The target is a bacterial DUF5615 domain-containing protein. Its binding site combines a helical surface, neighboring strands and loops, and the C-terminal tail.

Target sequence: MHFLLDANMPRSAAGAVRAAGHECTHLRDTPLADASDAEIAEHARAGRLALMTRDFDFADERAYPPEEHAGIAVFWLPETAGADLVVQLVAAFMRENTCIAALPGRLAIVEFGRIRLRPKPAEWS

Starting binder sequence: NQESEEYYQMLKSMMERQFELIISLLKMLINEPLSPEEREEIIEIIIRAIIRILEEFMEEEEEEQ

Co-folded model of the target and the binder:
Amino acid sequence: MHFLLDANMPRSAAGAVRAAGHECTHLRDTPLADASDAEIAEHARAGRLALMTRDFDFADERAYPPEEHAGIAVFWLPETAGADLVVQLVAAFMRENTCIAALPGRLAIVEFGRIRLRPKPAEWS
Amino acid sequence: NQESEEYYQMLKSMMERQFELIISLLKMLINEPLSPEEREEIIEIIIRAIIRILEEFMEEEEEEQ
Repeated sequence: MHFLLDANMPRSAAGAVRAAGHECTHLRDTPLADASDAEIAEHARAGRLALMTRDFDFADERAYPPEEHAGIAVFWLPETAGADLVVQLVAAFMRENTCIAALPGRLAIVEFGRIRLRPKPAEWS
Repeated sequence: NQESEEYYQMLKSMMERQFELIISLLKMLINEPLSPEEREEIIEIIIRAIIRILEEFMEEEEEEQ
């Protein structure tokens, strides 16, 4: 898959994604470094990029319908959490092969101790 | 049956990896020179993560009943 890291994601998180065997682009390495949330989401949608972000605005399914996207993963951590904790959580998420395979068309809420997909994959029940 | 066993193995593996992650955070508390603020933050993350794992386990028990 090809992942797009929102500007609020640490650059070192791209290393964790690539180490799991996926392509990764950080927003700050593109002409869209200062784009609005709507422009970032449209770029990800049109390019079929799975968006990784710390911004819960992207968890609003009415604003960003998951079925239109190649995946939206929102990493829920305290705002004060440093880059090392964010990278650890991204790396942990990338180890969940069944979640990654199910991510296209879904919203993932990723926390230490829990990963939830919306909608839930039918094969998981 | 085969599908139930495959789903169970997936859940077991995910839970094991979640506990490995918690152990990694605990090792940070023991081994790294953390500020009081950093230490308190990691402790809260660990506590909330454990609660989330327990909640997921309780949810699975309810579905089996």

The 65-residue minibinder meets the site with two helices. Helix 1 runs from target W124 past E96 and R95 to L85, while helix 2 extends from the target's P78–A81 loop along E111–R116. Structures and outcomes alike come from computation, not from experiment. Each trial makes one or more replacements in the binder and is compared with the parent sequence, the best design up to that point.

## Trial 1: M14I

The M14I variant's engagement with the target is predicted to fade sharply. Methionine and isoleucine both rest against target E96 from this helix 1 position, so the contacts do not explain the loss. The shorter, β-branched side chain may fit less well than flexible methionine. M14 is retained.

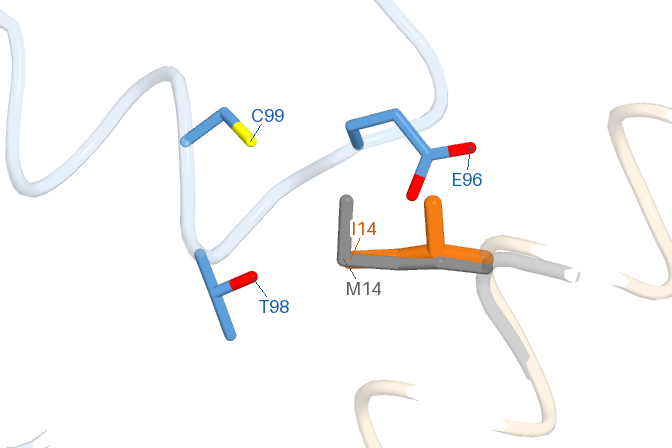
M14I near target E96, T98 and C99, with the old side chain in gray, the new one in orange and target residues in blue. Here and below, any dashes link polar atoms that lie close in one sampled model; a bond that most other predictions lack is treated as absent in the text.

## Trial 2: L21D

Predicted engagement of the target by the L21D variant intensifies. In helix 1, leucine lies against target A92 and F112, whereas aspartate forms a salt bridge with target R95. Binder R17 and E20 lose their own contacts with that arginine. Pairing with R95 from position 21 appears to outweigh these losses, and L21D is carried forward.

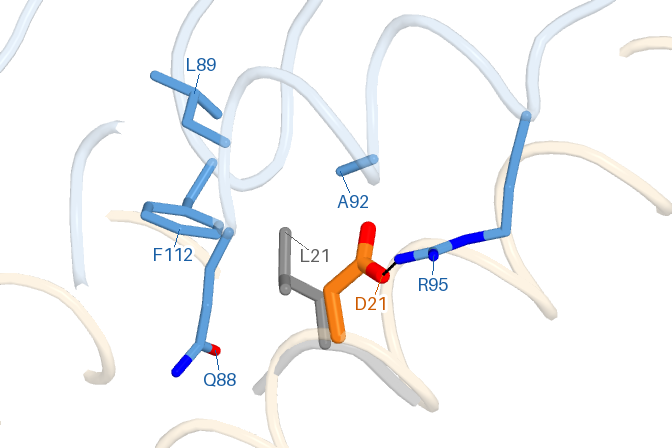
L21D with target Q88, L89, A92, R95 and F112.

## Trial 3: E59P

E59P, when placed in the parent sequence, leaves computed binding about where it was. The glutamate only grazes target R116, and proline makes no lasting contact. Proline usually disrupts helices, but it may cost little this close to the binder's C terminus. The replacement is not adopted.

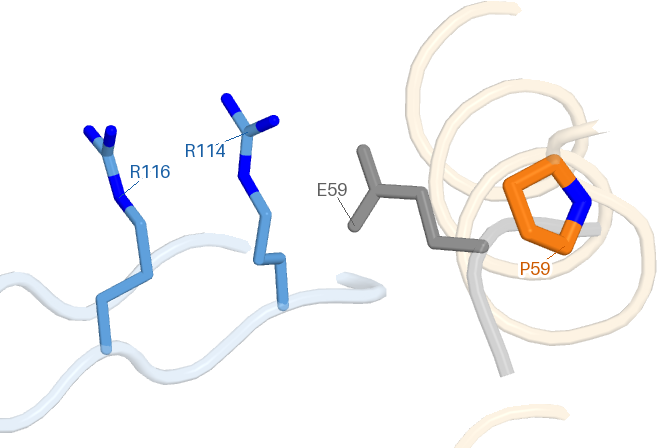
E59P with target R114 and R116.

## Trial 4: E41Q/E55K

The binder bearing E41Q/E55K is predicted to engage the target far less tightly than the parent sequence does. In helix 2, E41 lies against target P78, T80 and A81, hydrogen bonding to T80 and the A81 backbone. Glutamine keeps the P78 contact and the T80 bond but loses A81.

Neither residue at binder position 55 holds a stable contact here, although lysine could be unfavorable near the target's arginines. Elsewhere, binder D21 gains contact with target A92, while binder Y7 loses its hydrogen bond to W124 and M14 leaves E96. Neither replacement can be singled out, and both are discarded.

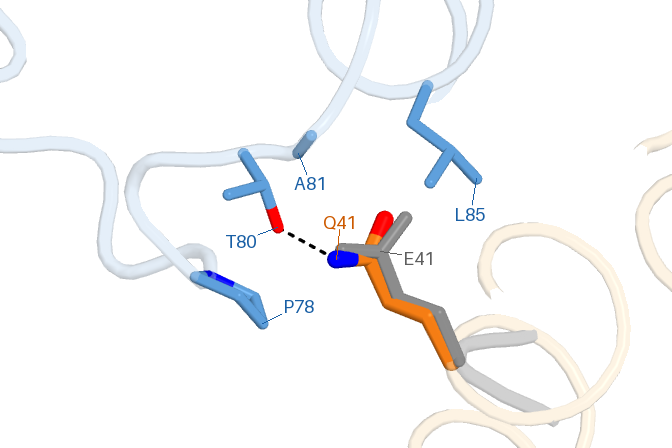
E41Q with target P78, T80, A81 and L85.

## Trial 5: D21P/E59N

In summary, D21P/E59N is a large predicted setback. Proline trades the salt bridge with target R95 for contact with A92 and F112, and N59 loses a marginal contact with R116. Binder E20 pairs with R95 again, and M28 and I45 gain contacts with target D84 and L85, respectively. However, binder Y7 leaves target W124 and M10 leaves T98. A proline within helix 1 plausibly distorts it, although that replacement is not tested alone. The parent sequence stands.

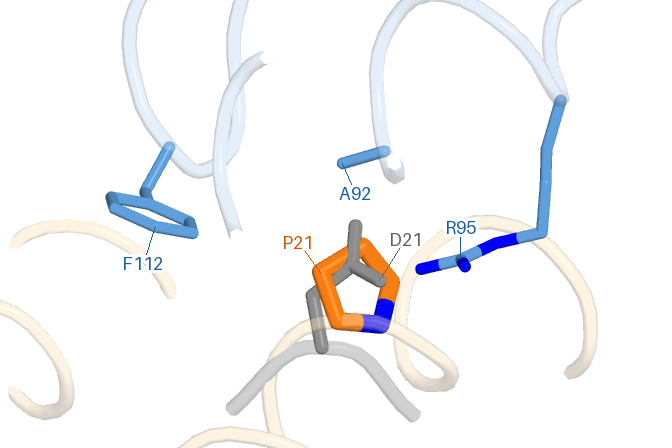
D21P with target A92, R95 and F112.

## Trial 6: E41Q/E56Q

The E41Q/E56Q variant's engagement with the target is expected to remain roughly steady. Binder Q41 loses the hydrogen bond to the target A81 backbone but still touches P78 and A81 and bonds to T80. Farther along helix 2, Q56 gives up the salt bridge with target R116 and merely brushes G113. Glutamine can therefore be tolerated at position 41, which suggests that E55K or the combination accounts for trial 4. Neither replacement is kept.

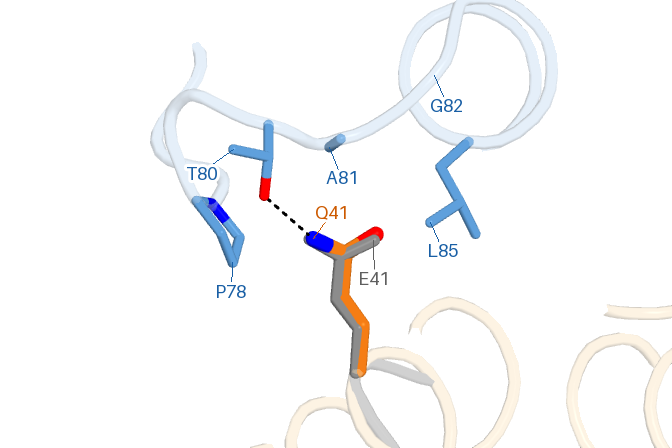
E41Q with target P78, T80, A81, G82 and L85.

## Trial 7: I42L/E56R

Modelled engagement of the target by the I42L/E56R variant persists essentially unchanged. In helix 2, I42 sits against target L85, which leucine scarcely reaches. R56 loses the salt bridge with target R116 and finds no stable partner, and binder Y7 loses its hydrogen bond to W124. As in trial 6, the bridge from position 56 appears dispensable. The parent sequence is retained.

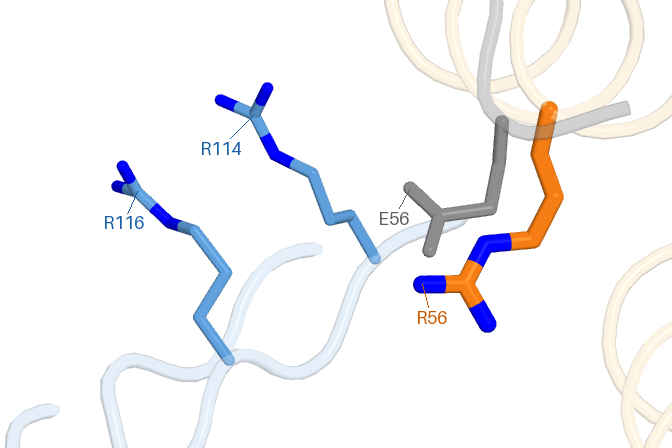
E56R with target R114 and R116.

## Trial 8: Y7L

Y7L, when placed in the parent sequence, shifts predicted binding very unfavorably. Early in helix 1, tyrosine lies against target W124 and hydrogen bonds to its backbone. The variant cannot be placed reliably on the target, so its contacts are unknown. Leucine lacks both the aromatic ring and the hydroxyl, and since trial 7 tolerates loss of the hydrogen bond, the ring may matter more. Y7 is retained.

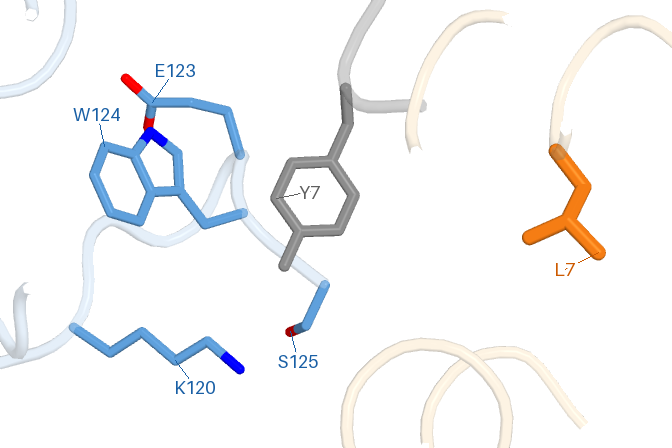
Y7L, superimposed on the pose of the parent sequence, with target K120, E123, W124 and S125.

## Trial 9: E41K

The binder bearing E41K is computed to engage the target much less tightly than the parent sequence does. Lysine touches target T80 and bonds to its backbone, but loses the glutamate's contacts with P78 and A81. The hydrogen bond from binder Y7 to target W124 also disappears. Glutamate and glutamine side chains can accept hydrogen bonds and lysine cannot, so this loop probably favors an acceptor. E41 stays.

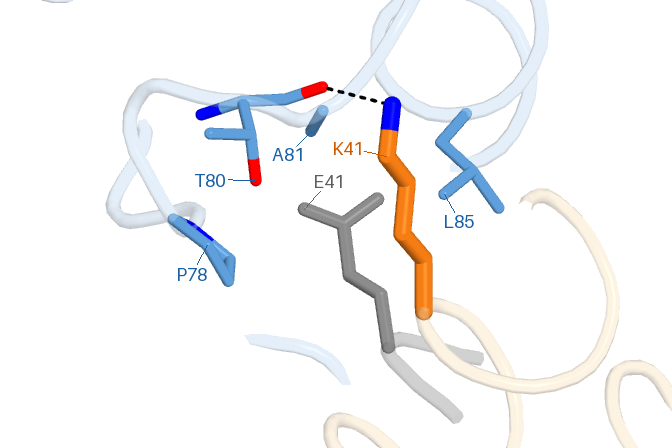
E41K with target P78, T80, A81 and L85.

## Trial 10: M28K

M28K amounts to a neutral change in predicted binding. This helix 1 lysine preserves methionine's contact with target L85, presumably through its aliphatic stem, and adds a salt bridge with D84. Binder S24 gains a hydrogen bond to target Q88, while I42 loses contact with L85. The new polar interactions may only offset the lost contact and the cost of shedding water. M28K is not adopted.

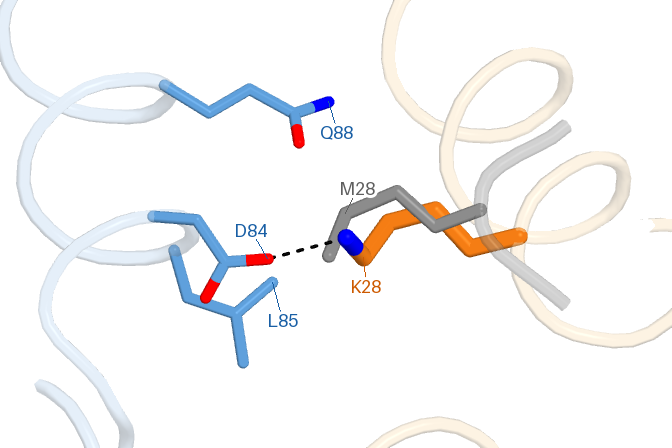
M28K with target D84, L85 and Q88.

## Trial 11: S13N/D21N

The S13N/D21N variant's engagement with the target is predicted to hold about steady. Position 13 in helix 1 has no persistent target contact before or after the replacement. Binder N21 exchanges the salt bridge with target R95 for a hydrogen bond, suggesting that a neutral polar partner can suffice. The parent sequence is unchanged.

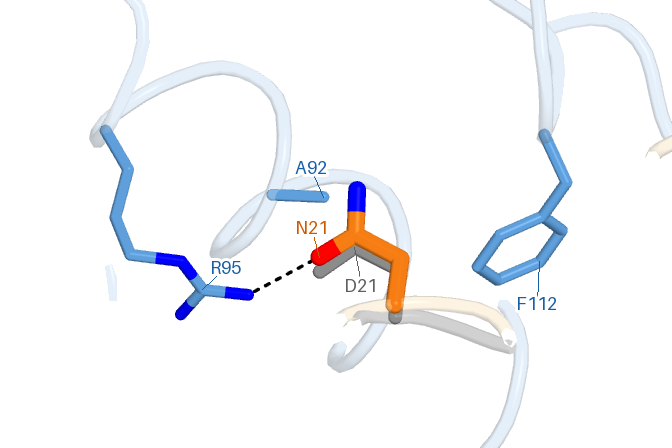
D21N with target A92, R95 and F112.

## Trial 12: Q18W

Computed engagement of the target by the Q18W variant wanes markedly. In helix 1, glutamine rests on target G113, and tryptophan extends that contact to R114. Binder R17 gains contact and a backbone hydrogen bond with target R95, which also brings two positive charges close together. Accommodating the large indole may force an unfavorable adjustment despite the added contacts. Q18 is retained.

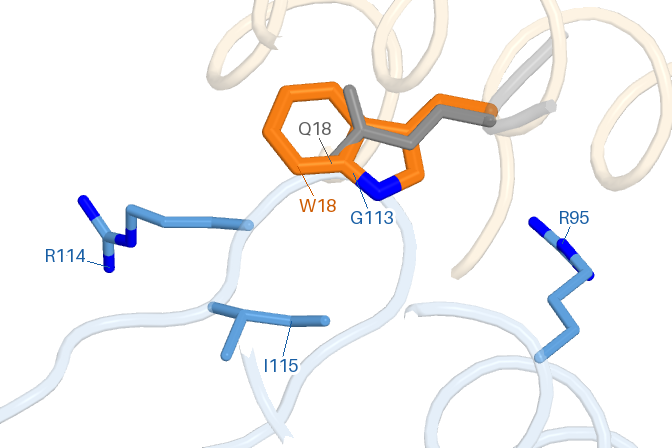
Q18W with target R95, G113, R114 and I115.

## Trial 13: E32Q/E59A

Placing E32Q/E59A in the parent sequence leaves predicted binding much as it was. E32, in the binder's loop, has no stable partner, and glutamine only skims target D84. A59 loses a faint contact with target R116, and binder E41 no longer rests on P78. Both replaced glutamates appear peripheral in this parent sequence, and neither replacement is carried forward.

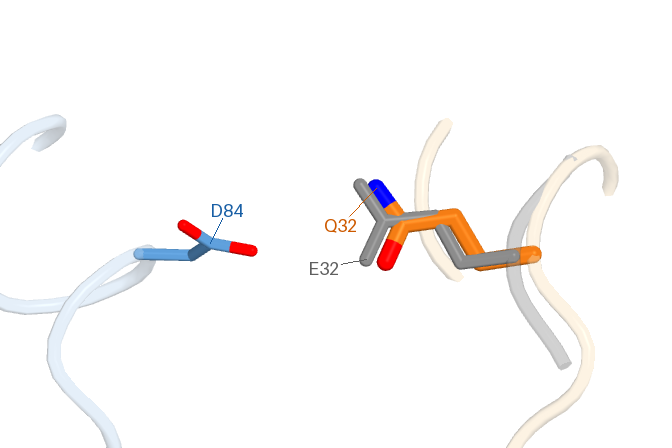
E32Q with target D84.

## Trial 14: D21T

The binder bearing D21T is expected to engage the target about as tightly as the parent sequence does. In place of the salt bridge, threonine hydrogen bonds to target R95 and also touches A92 and F112. Aspartate, asparagine and threonine all offer R95 a polar partner, unlike leucine and proline, which may explain the pattern at this position. D21 stays.

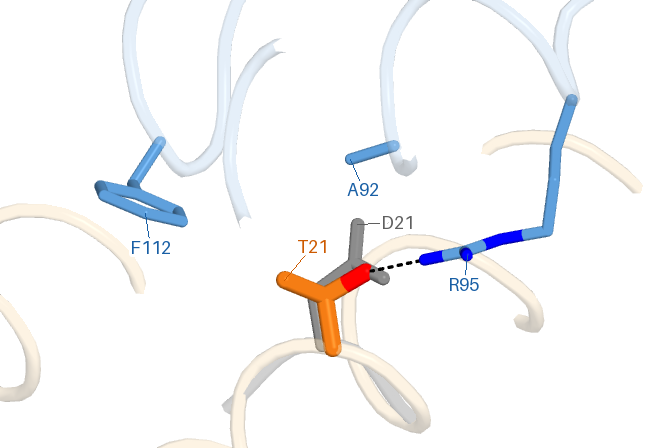
D21T with target A92, R95 and F112.

## Trial 15: Q18D/L25F

The prediction for Q18D/L25F is a severe setback. In the parent sequence, these helix 1 residues lie against target G113 and F112, respectively. The variant yields no trustworthy bound arrangement from which to read new contacts. Aspartate may place a poorly compensated charge beside G113, or phenylalanine may crowd F112, but the two effects cannot be separated. Both replacements are discarded.

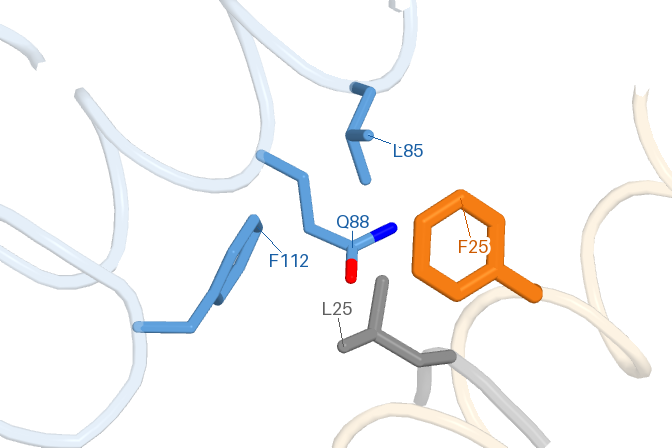
L25F with target L85, Q88 and F112.

## Trial 16: R52N/E56D

The R52N/E56D variant's engagement with the target is predicted to intensify. In helix 2, R52 forms a salt bridge with target E111 but also lies against positively charged R114. Asparagine hydrogen bonds to both, while preserving the bond to the F112 backbone and the contacts with G113 and R114. Binder D56 keeps the salt bridge with target R116 and adds one with R114, and binder R48 now pairs with E111.

The new arrangement plausibly matches the mixed charges of this surface better, although neither replacement can be credited alone. Both join L21D in the parent sequence.

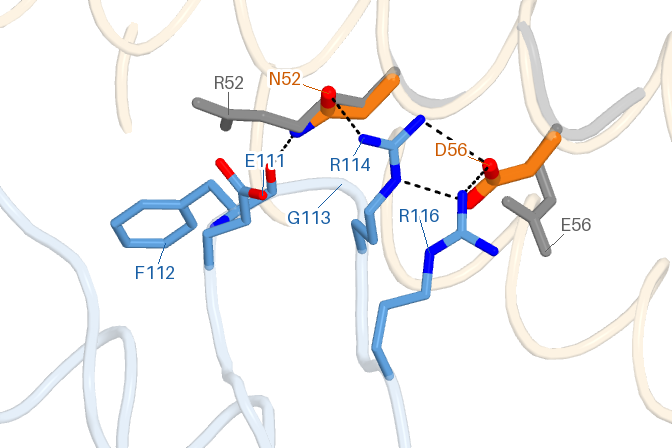
R52N/E56D with target E111, F112, G113, R114 and R116.

## Trial 17: E3G/Q18F

Predicted engagement of the target by the E3G/Q18F variant persists at about the level of the new parent sequence. Binder E3 has no lasting contact, and glycine only just reaches target E123. F18 keeps the contact with target G113 and adds R114 and I115, while binder R17 gains contact with R95 and D21 loses a contact it has with F112 in this parent sequence.

An aromatic ring can thus be tolerated at position 18. The contrast with tryptophan could reflect ring size, the different parent sequence or the accompanying E3G. Neither replacement is kept.

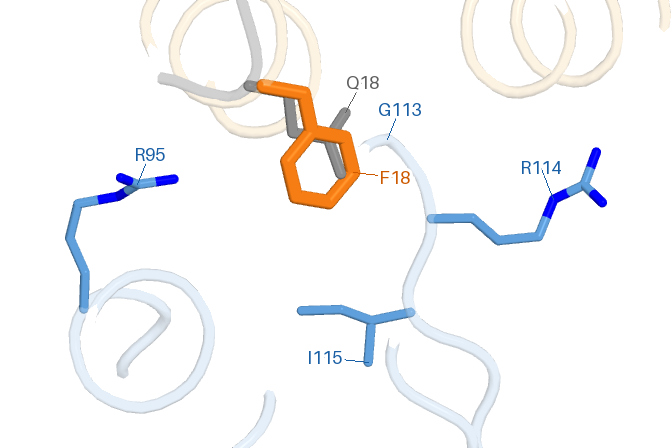
Q18F with target R95, G113, R114 and I115.

## Trial 18: E37Q

E37Q, when placed in the parent sequence, leaves modelled binding about where it was. Neither glutamate nor glutamine makes a sustained target contact from this helix 2 position, so its charge probably matters little to the interface. E37 is retained.

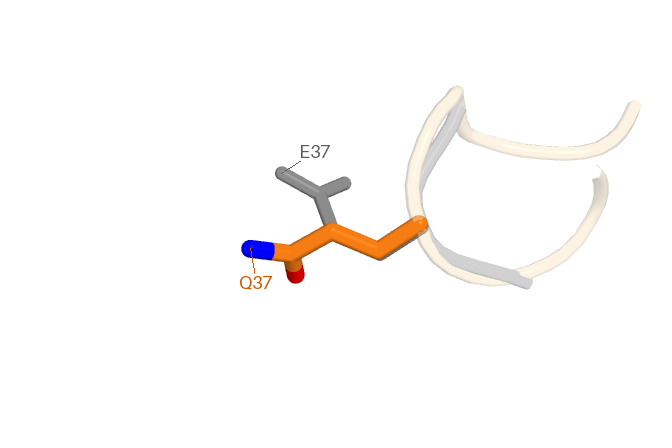
E37Q, with no target residue close enough to be drawn.

## Resulting design and target preferences

The best design overall is L21D/R52N/E56D. It is predicted to bind better than the starting design, and its interface is modelled with confidence.

Final binder sequence: NQESEEYYQMLKSMMERQFEDIISLLKMLINEPLSPEEREEIIEIIIRAIINILEDFMEEEEEEQ

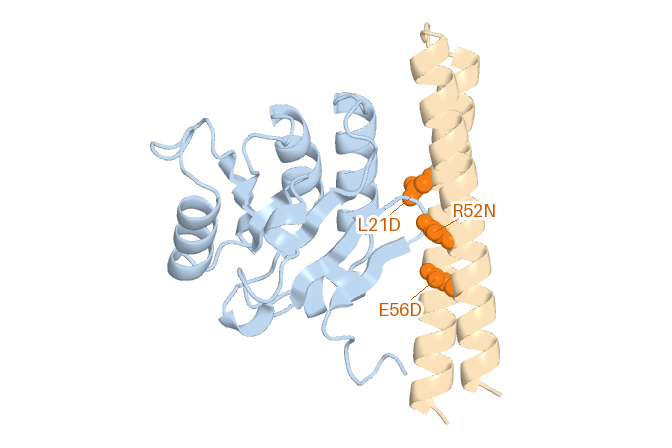
The whole final complex, with the target in pale blue, the binder in pale orange and the L21D/R52N/E56D side chains as orange spheres.

On helix 1, the predictions favor tyrosine at position 7 against target W124, methionine at 14 beside E96, glutamine at 18 over G113, and a small polar residue at 21 to meet R95. Binder M10 also contacts the target's W124 and T98, and R17 pairs with E96, although neither is varied. Nonpolar binder residues L25, M28, I42, I45 and A49 cover the target patch formed by P78, L85 and F112.

On helix 2, they favor a hydrogen bond acceptor at position 41 for the target's T80–A81 loop. Asparagine at 52 together with aspartate at 56 suits target E111, R114 and R116, supported by salt bridges from binder R48, E55 and E59. Positions 32, 37 and 59 tolerate the neutral replacements in trials 3, 13 and 18 without gain.

The predictions disfavor leucine at 7, isoleucine at 14, tryptophan at 18 and lysine at 41. They also argue against proline within helix 1, lysine at 55, aspartate at 18 and phenylalanine at 25, although the evidence for these comes only from paired replacements.